Antibody Fv variants against a eukaryotic glutaredoxin

Target glutaredoxin: MALAKAKEIVASNPIVVFNKSYCPYCVAVKELLRKLGATYKVIELNTESDGSEIQASLKEWTGQHIVPNVFIGGKHIGGCDDN

Starting Fv: VH: QVQLPESGPRLVKPSETLSLTCSVSGESITASGNYWTWIRQHPGKGLEWIGNIDVSRMTFYSPSLKTRLTISIDTSKNQFYLRLNSATAADTAVYYCARDRETETEEGVSAFIMDVWGQGTTVTVSS VL: DIVMTQSPLSLPVTPGEPASISCRSSQSLVNSDGYSSLDWYLQKPGQSPQLLIYLASYRFSGVPDRFSGSGSGTYFTLKISRVEAEDVGVYYCMQSRRLPLTFGQGTKVEIK

In silico complex, binder last:
Amino acid sequence: MALAKAKEIVASNPIVVFNKSYCPYCVAVKELLRKLGATYKVIELNTESDGSEIQASLKEWTGQHIVPNVFIGGKHIGGCDDN
Amino acid sequence: QVQLPESGPRLVKPSETLSLTCSVSGESITASGNYWTWIRQHPGKGLEWIGNIDVSRMTFYSPSLKTRLTISIDTSKNQFYLRLNSATAADTAVYYCARDRETETEEGVSAFIMDVWGQGTTVTVSS
Amino acid sequence: DIVMTQSPLSLPVTPGEPASISCRSSQSLVNSDGYSSLDWYLQKPGQSPQLLIYLASYRFSGVPDRFSGSGSGTYFTLKISRVEAEDVGVYYCMQSRRLPLTFGQGTKVEIK
């Protein structure tokens, strides 16, 4: 169910950032997107009730466990400096 | 026990590339939740964060160095690297690698911490 | 960039006496979870930095309980209840709220 939920969120939003509240790298990605004028959906894994299951599903789906985990137009994207 | 020895040339000529290696021992560089980090300390001064890389090759760079800076990772060698182009005397420093990793308190509160540091390597940029 | 400012920059101490170091940030370090992303490091002479305190007040594994941290938001304090000779070195606060990660200037603690 967590994988299907993650795929639905990604399919329903032009940009999705899976993040954690304490992660400065996640803050950096969100700031870049805001400066570019992008509208994005944030899923905060450490405050979601099923966040750990979602994160595990993201690793299975994309190969990436670490946050920030970013999707643009439904496609998995690397970190801020890699974009 | 995890160790992060730094290695590379100790003397670099101006305008050349400063290149360092951090060898990770005691754990896989692909271990979850780690940002592999470079930090430097100028002579008689404080600490400066340079940047880091994770296993997905996502990089984050200090804005002051970004135009000259490349951080890369080789998972088969369990190593990550620093390359700083166009070196100047201002790049003379002790360079550390460090592990920035997720941790959790007994109360379940999470953070990133730099809990393991290399011993440091001095790089001098001089003619 | 978040500027971290430590006070004092030099702290001569007598062994057995308390010591206190302050750190101020130019911006709030509070995360959405209510905790502050402020860490303390000690660099002993000739050594690399070592973590003492994270999240303003949590002692890292193996750190003696004579070290304590407090504060939130923009003002933080590291206290040593009774300084020992092995506590000499340079103490740094560091913020991990936003990139670039930034350190204070350091506080040199030495035996007078």

The site centred on target Y22, C23, P24 and Y25, with A28 and V29 further along the helix and the loop from Q64 to P68 alongside. K20, S21, E31, E44 and the stretch from G78 to D82 lay around it. Binder residues are marked heavy or light and numbered sequentially along each chain, and residues without a chain name belong to the target. All structures and outcomes here were computed, and no affinity was measured.

Variant 1. The binder with heavy F60D was predicted to bind far less tightly than the starting design. In CDR-H2, the phenylalanine had rested against Y25, A28 and V29. With aspartate there, the model could not place the binder with confidence, so no new contacts could be read. A small, charged side chain probably suited this nonpolar patch poorly.

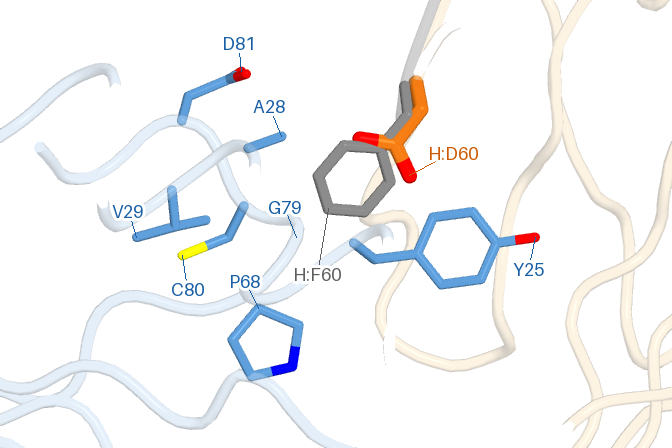
Heavy F60D near target Y25, A28, V29 and P68, with the old side chain gray, the new one orange and target residues blue. Dashes in these pictures mark polar contacts in a single prediction; the description keeps to bonds found in a majority of the models.

Variant 2. The predicted affinity conferred by heavy T59L about equalled that of the starting design. The threonine had only grazed C80 and D81, and the leucine made no consistent contact. Heavy M58 also lost its contact with G79. The extra hydrophobic bulk apparently found nothing to cover, and the mutation was dropped.

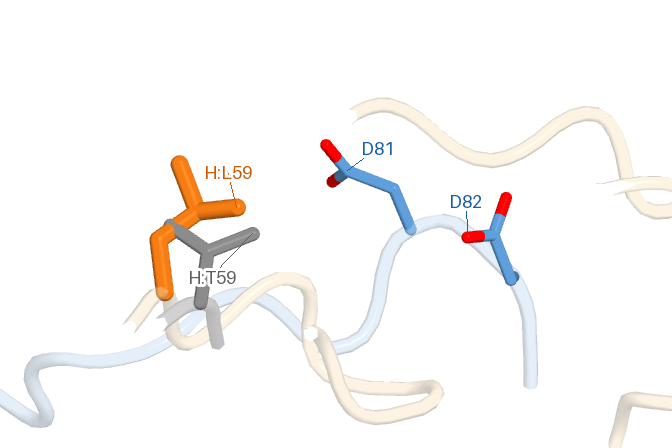
Heavy T59L beside target D81 and D82.

Variant 3. Heavy G33D, modelled against the target, gave a large gain in affinity. The CDR-H1 glycine had only brushed I66, whereas the aspartate hydrogen-bonded to H65 and lay against both H65 and I66. Heavy V55 also reached I66, while heavy M58 lost contact with P68. The gain plausibly came from filling an empty spot with a carboxylate, a good partner for histidine. This became the best design so far.

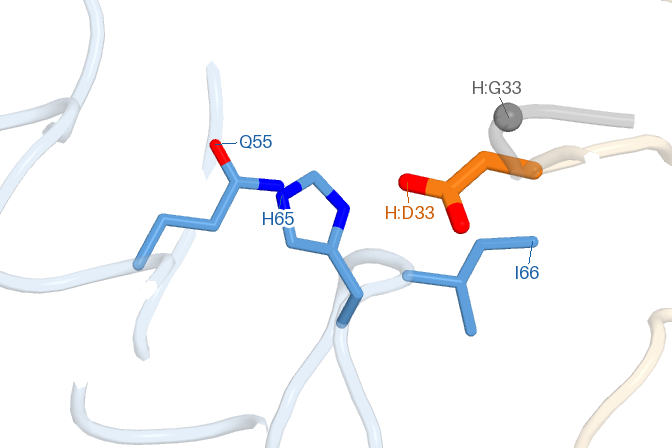
Heavy G33D with target Q55, H65 and I66.

Variant 4. Given heavy M58Q/S110G, the variant was expected to surpass the best design so far in binding. The methionine had sat loosely near V29 and P68, and the glutamine hydrogen-bonded to the P68 backbone. In CDR-H3, glycine gave up most of the serine's contact with Y22, while light D33 settled against S21. The new hydrogen bond was an attractive explanation, but neither mutation was tested alone. Both were carried forward.

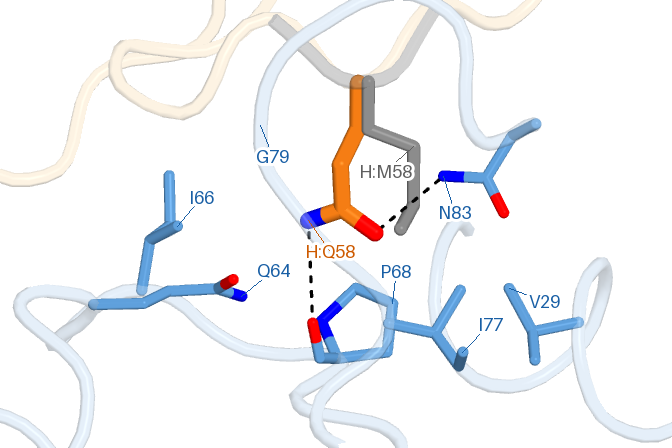
Heavy M58Q with target V29, I66, P68 and G79.

Variant 5. The binder with heavy N52W was predicted to bind less tightly than the best design so far. The CDR-H2 asparagine had both touched and hydrogen-bonded to Y25, while tryptophan kept only the packing. Heavy D100 also lost its hydrogen bond to Y25, heavy F60 lost V29, and light L99 lost A28. New contacts from heavy Q58 and the heavy T59 backbone to Y25, and from light R98 to V27, did not compensate. The bulky ring probably disturbed a close fit around the tyrosine, and N52 stayed.

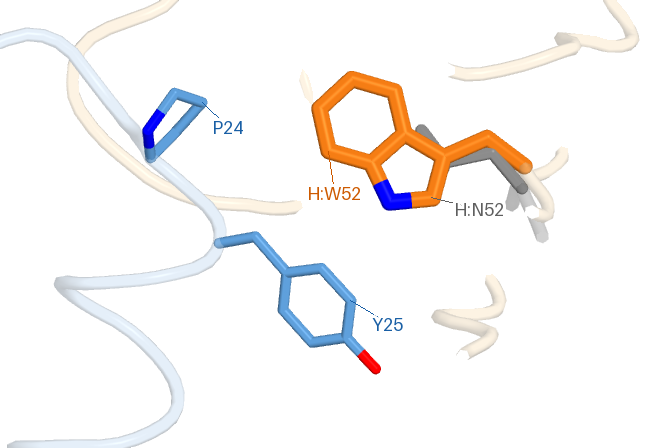
Heavy N52W beside target P24 and Y25.

Variant 6. The computed affinity with heavy I113V roughly matched that of the best design so far. Neither side chain at this CDR-H3 position made lasting contact with the target, so losing a methyl group had little to disturb. Elsewhere, heavy R57 gained contact with G79 and a backbone hydrogen bond to C80, without evident benefit. The mutation was not kept.

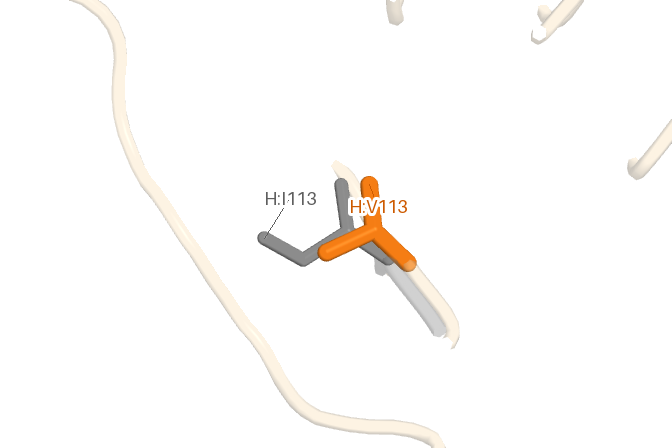
Heavy I113V, with no target residue close enough to be drawn.

Variant 7. Heavy Q58H gave essentially no change in predicted affinity from the best design so far. The glutamine's hydrogen bond to the P68 backbone was replaced by one from histidine to the G79 backbone, and the ring lay against G78 and G79. One polar contact with the target's main chain seemed to serve as well as the other. Glutamine was retained.

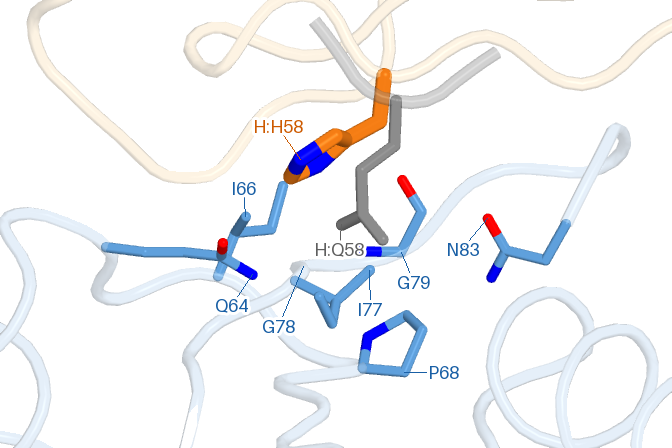
Heavy Q58H with target P68, G78 and G79.

Variant 8. Given heavy F60L, the variant was expected to fall far short of the best design so far in binding. Phenylalanine had spanned Y25, A28, V29 and P68, whereas leucine kept only Y25 of these and touched C80. Heavy S56 also lost Q64. Heavy D33 gained a hydrogen bond to the I66 backbone and heavy F112 reached Y25, but these did not offset the losses. Hydrophobicity alone was evidently insufficient, and the reach and flat shape of the ring probably mattered. F60 stayed.

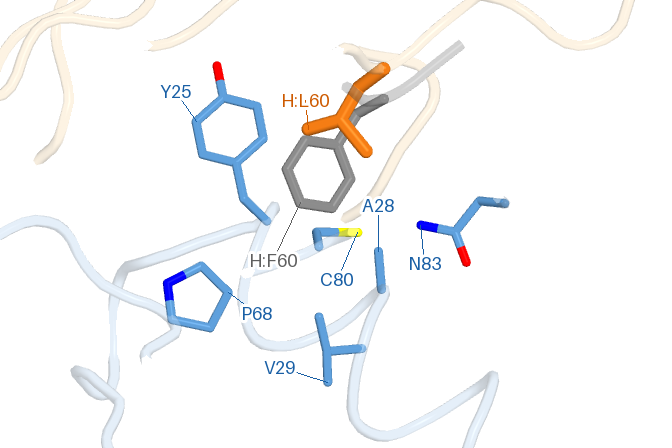
Heavy F60L with target Y25, A28, V29, P68 and C80.

Variant 9. The binder with light R98S was predicted to bind about as tightly as the best design so far. The CDR-L3 arginine had formed a salt bridge with E31, while serine only skimmed P24 and V27. Exposed salt bridges often contribute little because water competes for both charges, which may have been the case here. The mutation was not adopted.

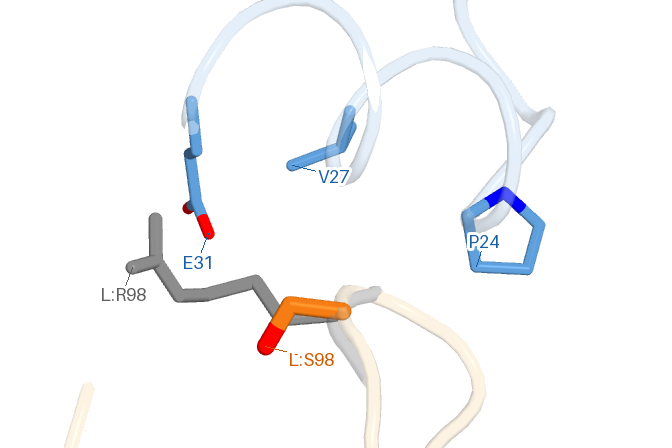
Light R98S with target P24, V27 and E31.

Variant 10. The modelled affinity conferred by heavy T59S together with light S96T was about level with that of the best design so far. Heavy T59 had held no steady contact in that design, and serine came just within reach of D82. Light position 96 touched Y22 and P24 faintly with either residue. These conservative swaps hardly altered the interface, and neither was kept.

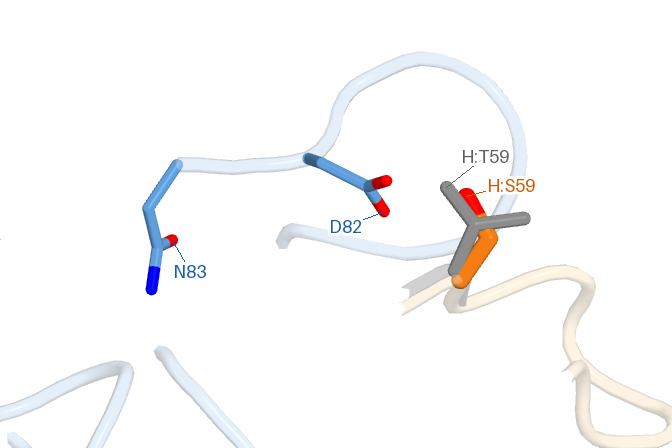
Heavy T59S near target D82 and N83.

Variant 11. Heavy V55S left predicted affinity about where it was in the best design so far. Although the valine had reached I66 in the model of variant 3, neither it nor the serine engaged the target consistently here. The position appeared to tolerate a small side chain of either polarity, and valine remained.

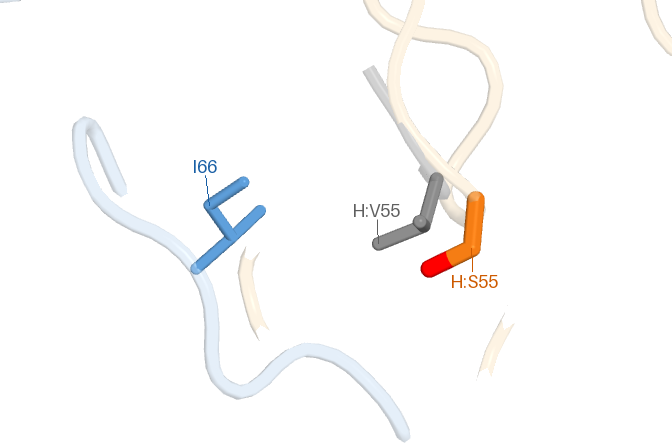
Heavy V55S near target I66.

Variant 12. Given heavy D33K, the variant was expected to bind more weakly than the best design so far. Lysine lost the aspartate's hydrogen bond and packing with H65, keeping only a glancing contact with I66. Together with variant 3, this suggested that the spot called for a short hydrogen-bond acceptor rather than just any side chain. The aspartate stayed.

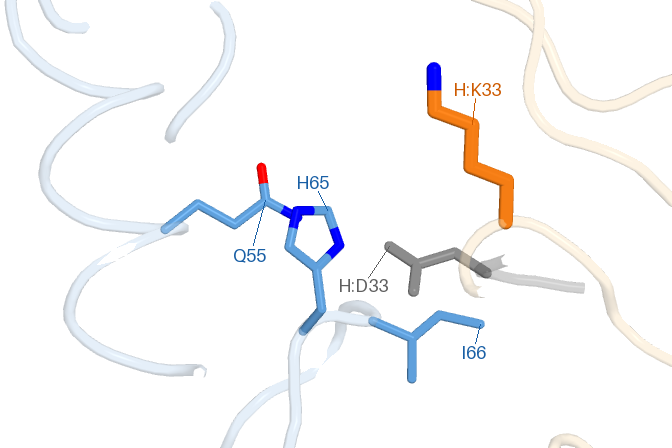
Heavy D33K with target Q55, H65 and I66.

Variant 13. The binder with heavy E102D was predicted to bind more tightly than the best design so far. The shorter CDR-H3 side chain kept the salt bridge to K20 and both the hydrogen bond and packing with Y22, though it no longer packed against K20. Heavy F112 gained contact with Y25. Aspartate may have held the same polar partners with less flexibility and let the loop sit closer, although the contacts did not establish this. The mutation was carried forward.

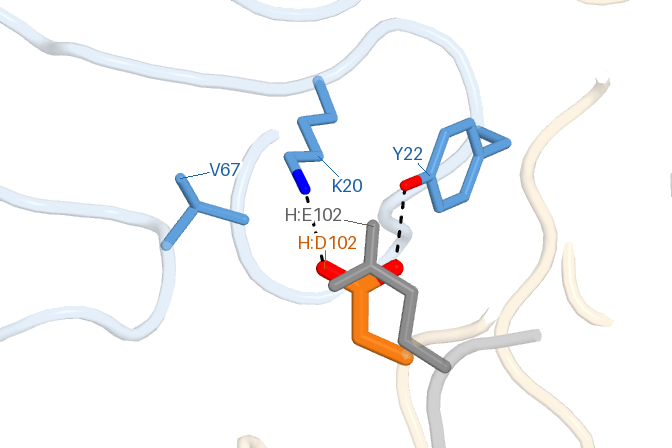
Heavy E102D with target K20, Y22 and V67.

Variant 14. The predicted affinity with heavy S56T/G110A was about equal to that of the best design so far. Threonine preserved the serine's contact with Q64 and its backbone hydrogen bond to G79. Alanine sat more fully against Y22 than glycine had, while light N31 lost contact with that ring. These shifts may have cancelled, and the pair was not kept.

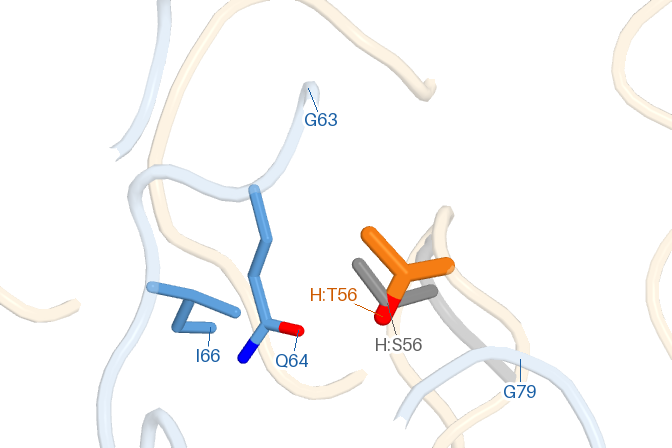
Heavy S56T with target Q64, I66 and G79.

Variant 15. Heavy D33K/F60A gave a large loss in predicted affinity against the best design so far. Lysine gave up the aspartate's hydrogen bonds to Q55 and H65 and only brushed I66. Alanine kept Y25 but lost A28, V29 and P68. Heavy S56 also lost Q64, and heavy Q58 lost its bond to the P68 backbone. Heavy D33K alone had cost less in variant 12, so removing the ring probably added to the damage, although F60A was never tested alone. Both were discarded.

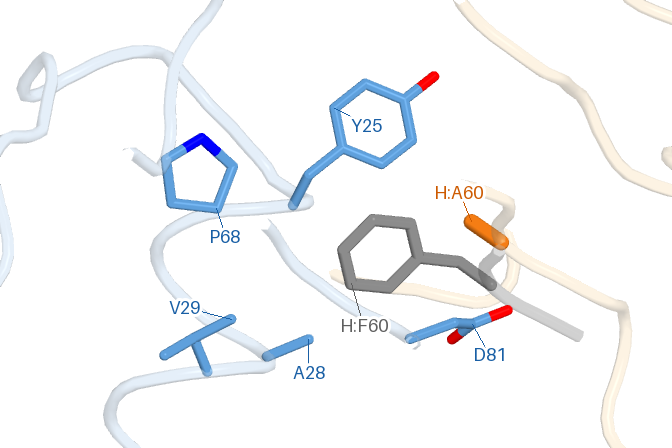
Heavy F60A with target Y25, A28, V29 and P68.

The best design overall was variant 13, carrying heavy G33D/M58Q/E102D/S110G. Its interface was modelled with confidence, and it was predicted to bind far better than the start.

Final Fv: VH: QVQLPESGPRLVKPSETLSLTCSVSGESITASDNYWTWIRQHPGKGLEWIGNIDVSRQTFYSPSLKTRLTISIDTSKNQFYLRLNSATAADTAVYYCARDRDTETEEGVGAFIMDVWGQGTTVTVSS VL: DIVMTQSPLSLPVTPGEPASISCRSSQSLVNSDGYSSLDWYLQKPGQSPQLLIYLASYRFSGVPDRFSGSGSGTYFTLKISRVEAEDVGVYYCMQSRRLPLTFGQGTKVEIK

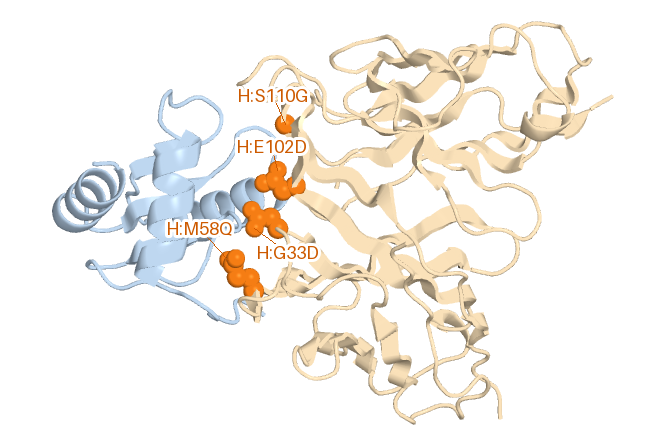
The final complex, with the target pale blue, the binder pale orange and side chains that differ from the start as orange spheres.

The predictions favored an aromatic ring at heavy 60, covering Y25, A28, V29 and P68. Every variant that replaced this phenylalanine fared far worse. Around Y25 they preferred asparagine to tryptophan at heavy 52, preserving hydrogen bonds from heavy N52 and D100. Heavy Y35 and F112 and light L99 and L101 supplied further nonpolar contact around P24 and Y25, though they were never varied.

Around this core, the predictions favored short acidic side chains: aspartate at heavy 33 facing Q55 and H65, and at heavy 102 facing K20 and Y22. At heavy 58, glutamine or histidine could bond to the target backbone and served about equally. The substitutions tried at heavy 55, 59 and 113 and light 98 made little difference. The changes to avoid were a smaller or charged residue at heavy 60, a bulky one at heavy 52, and lysine or a return to glycine at heavy 33.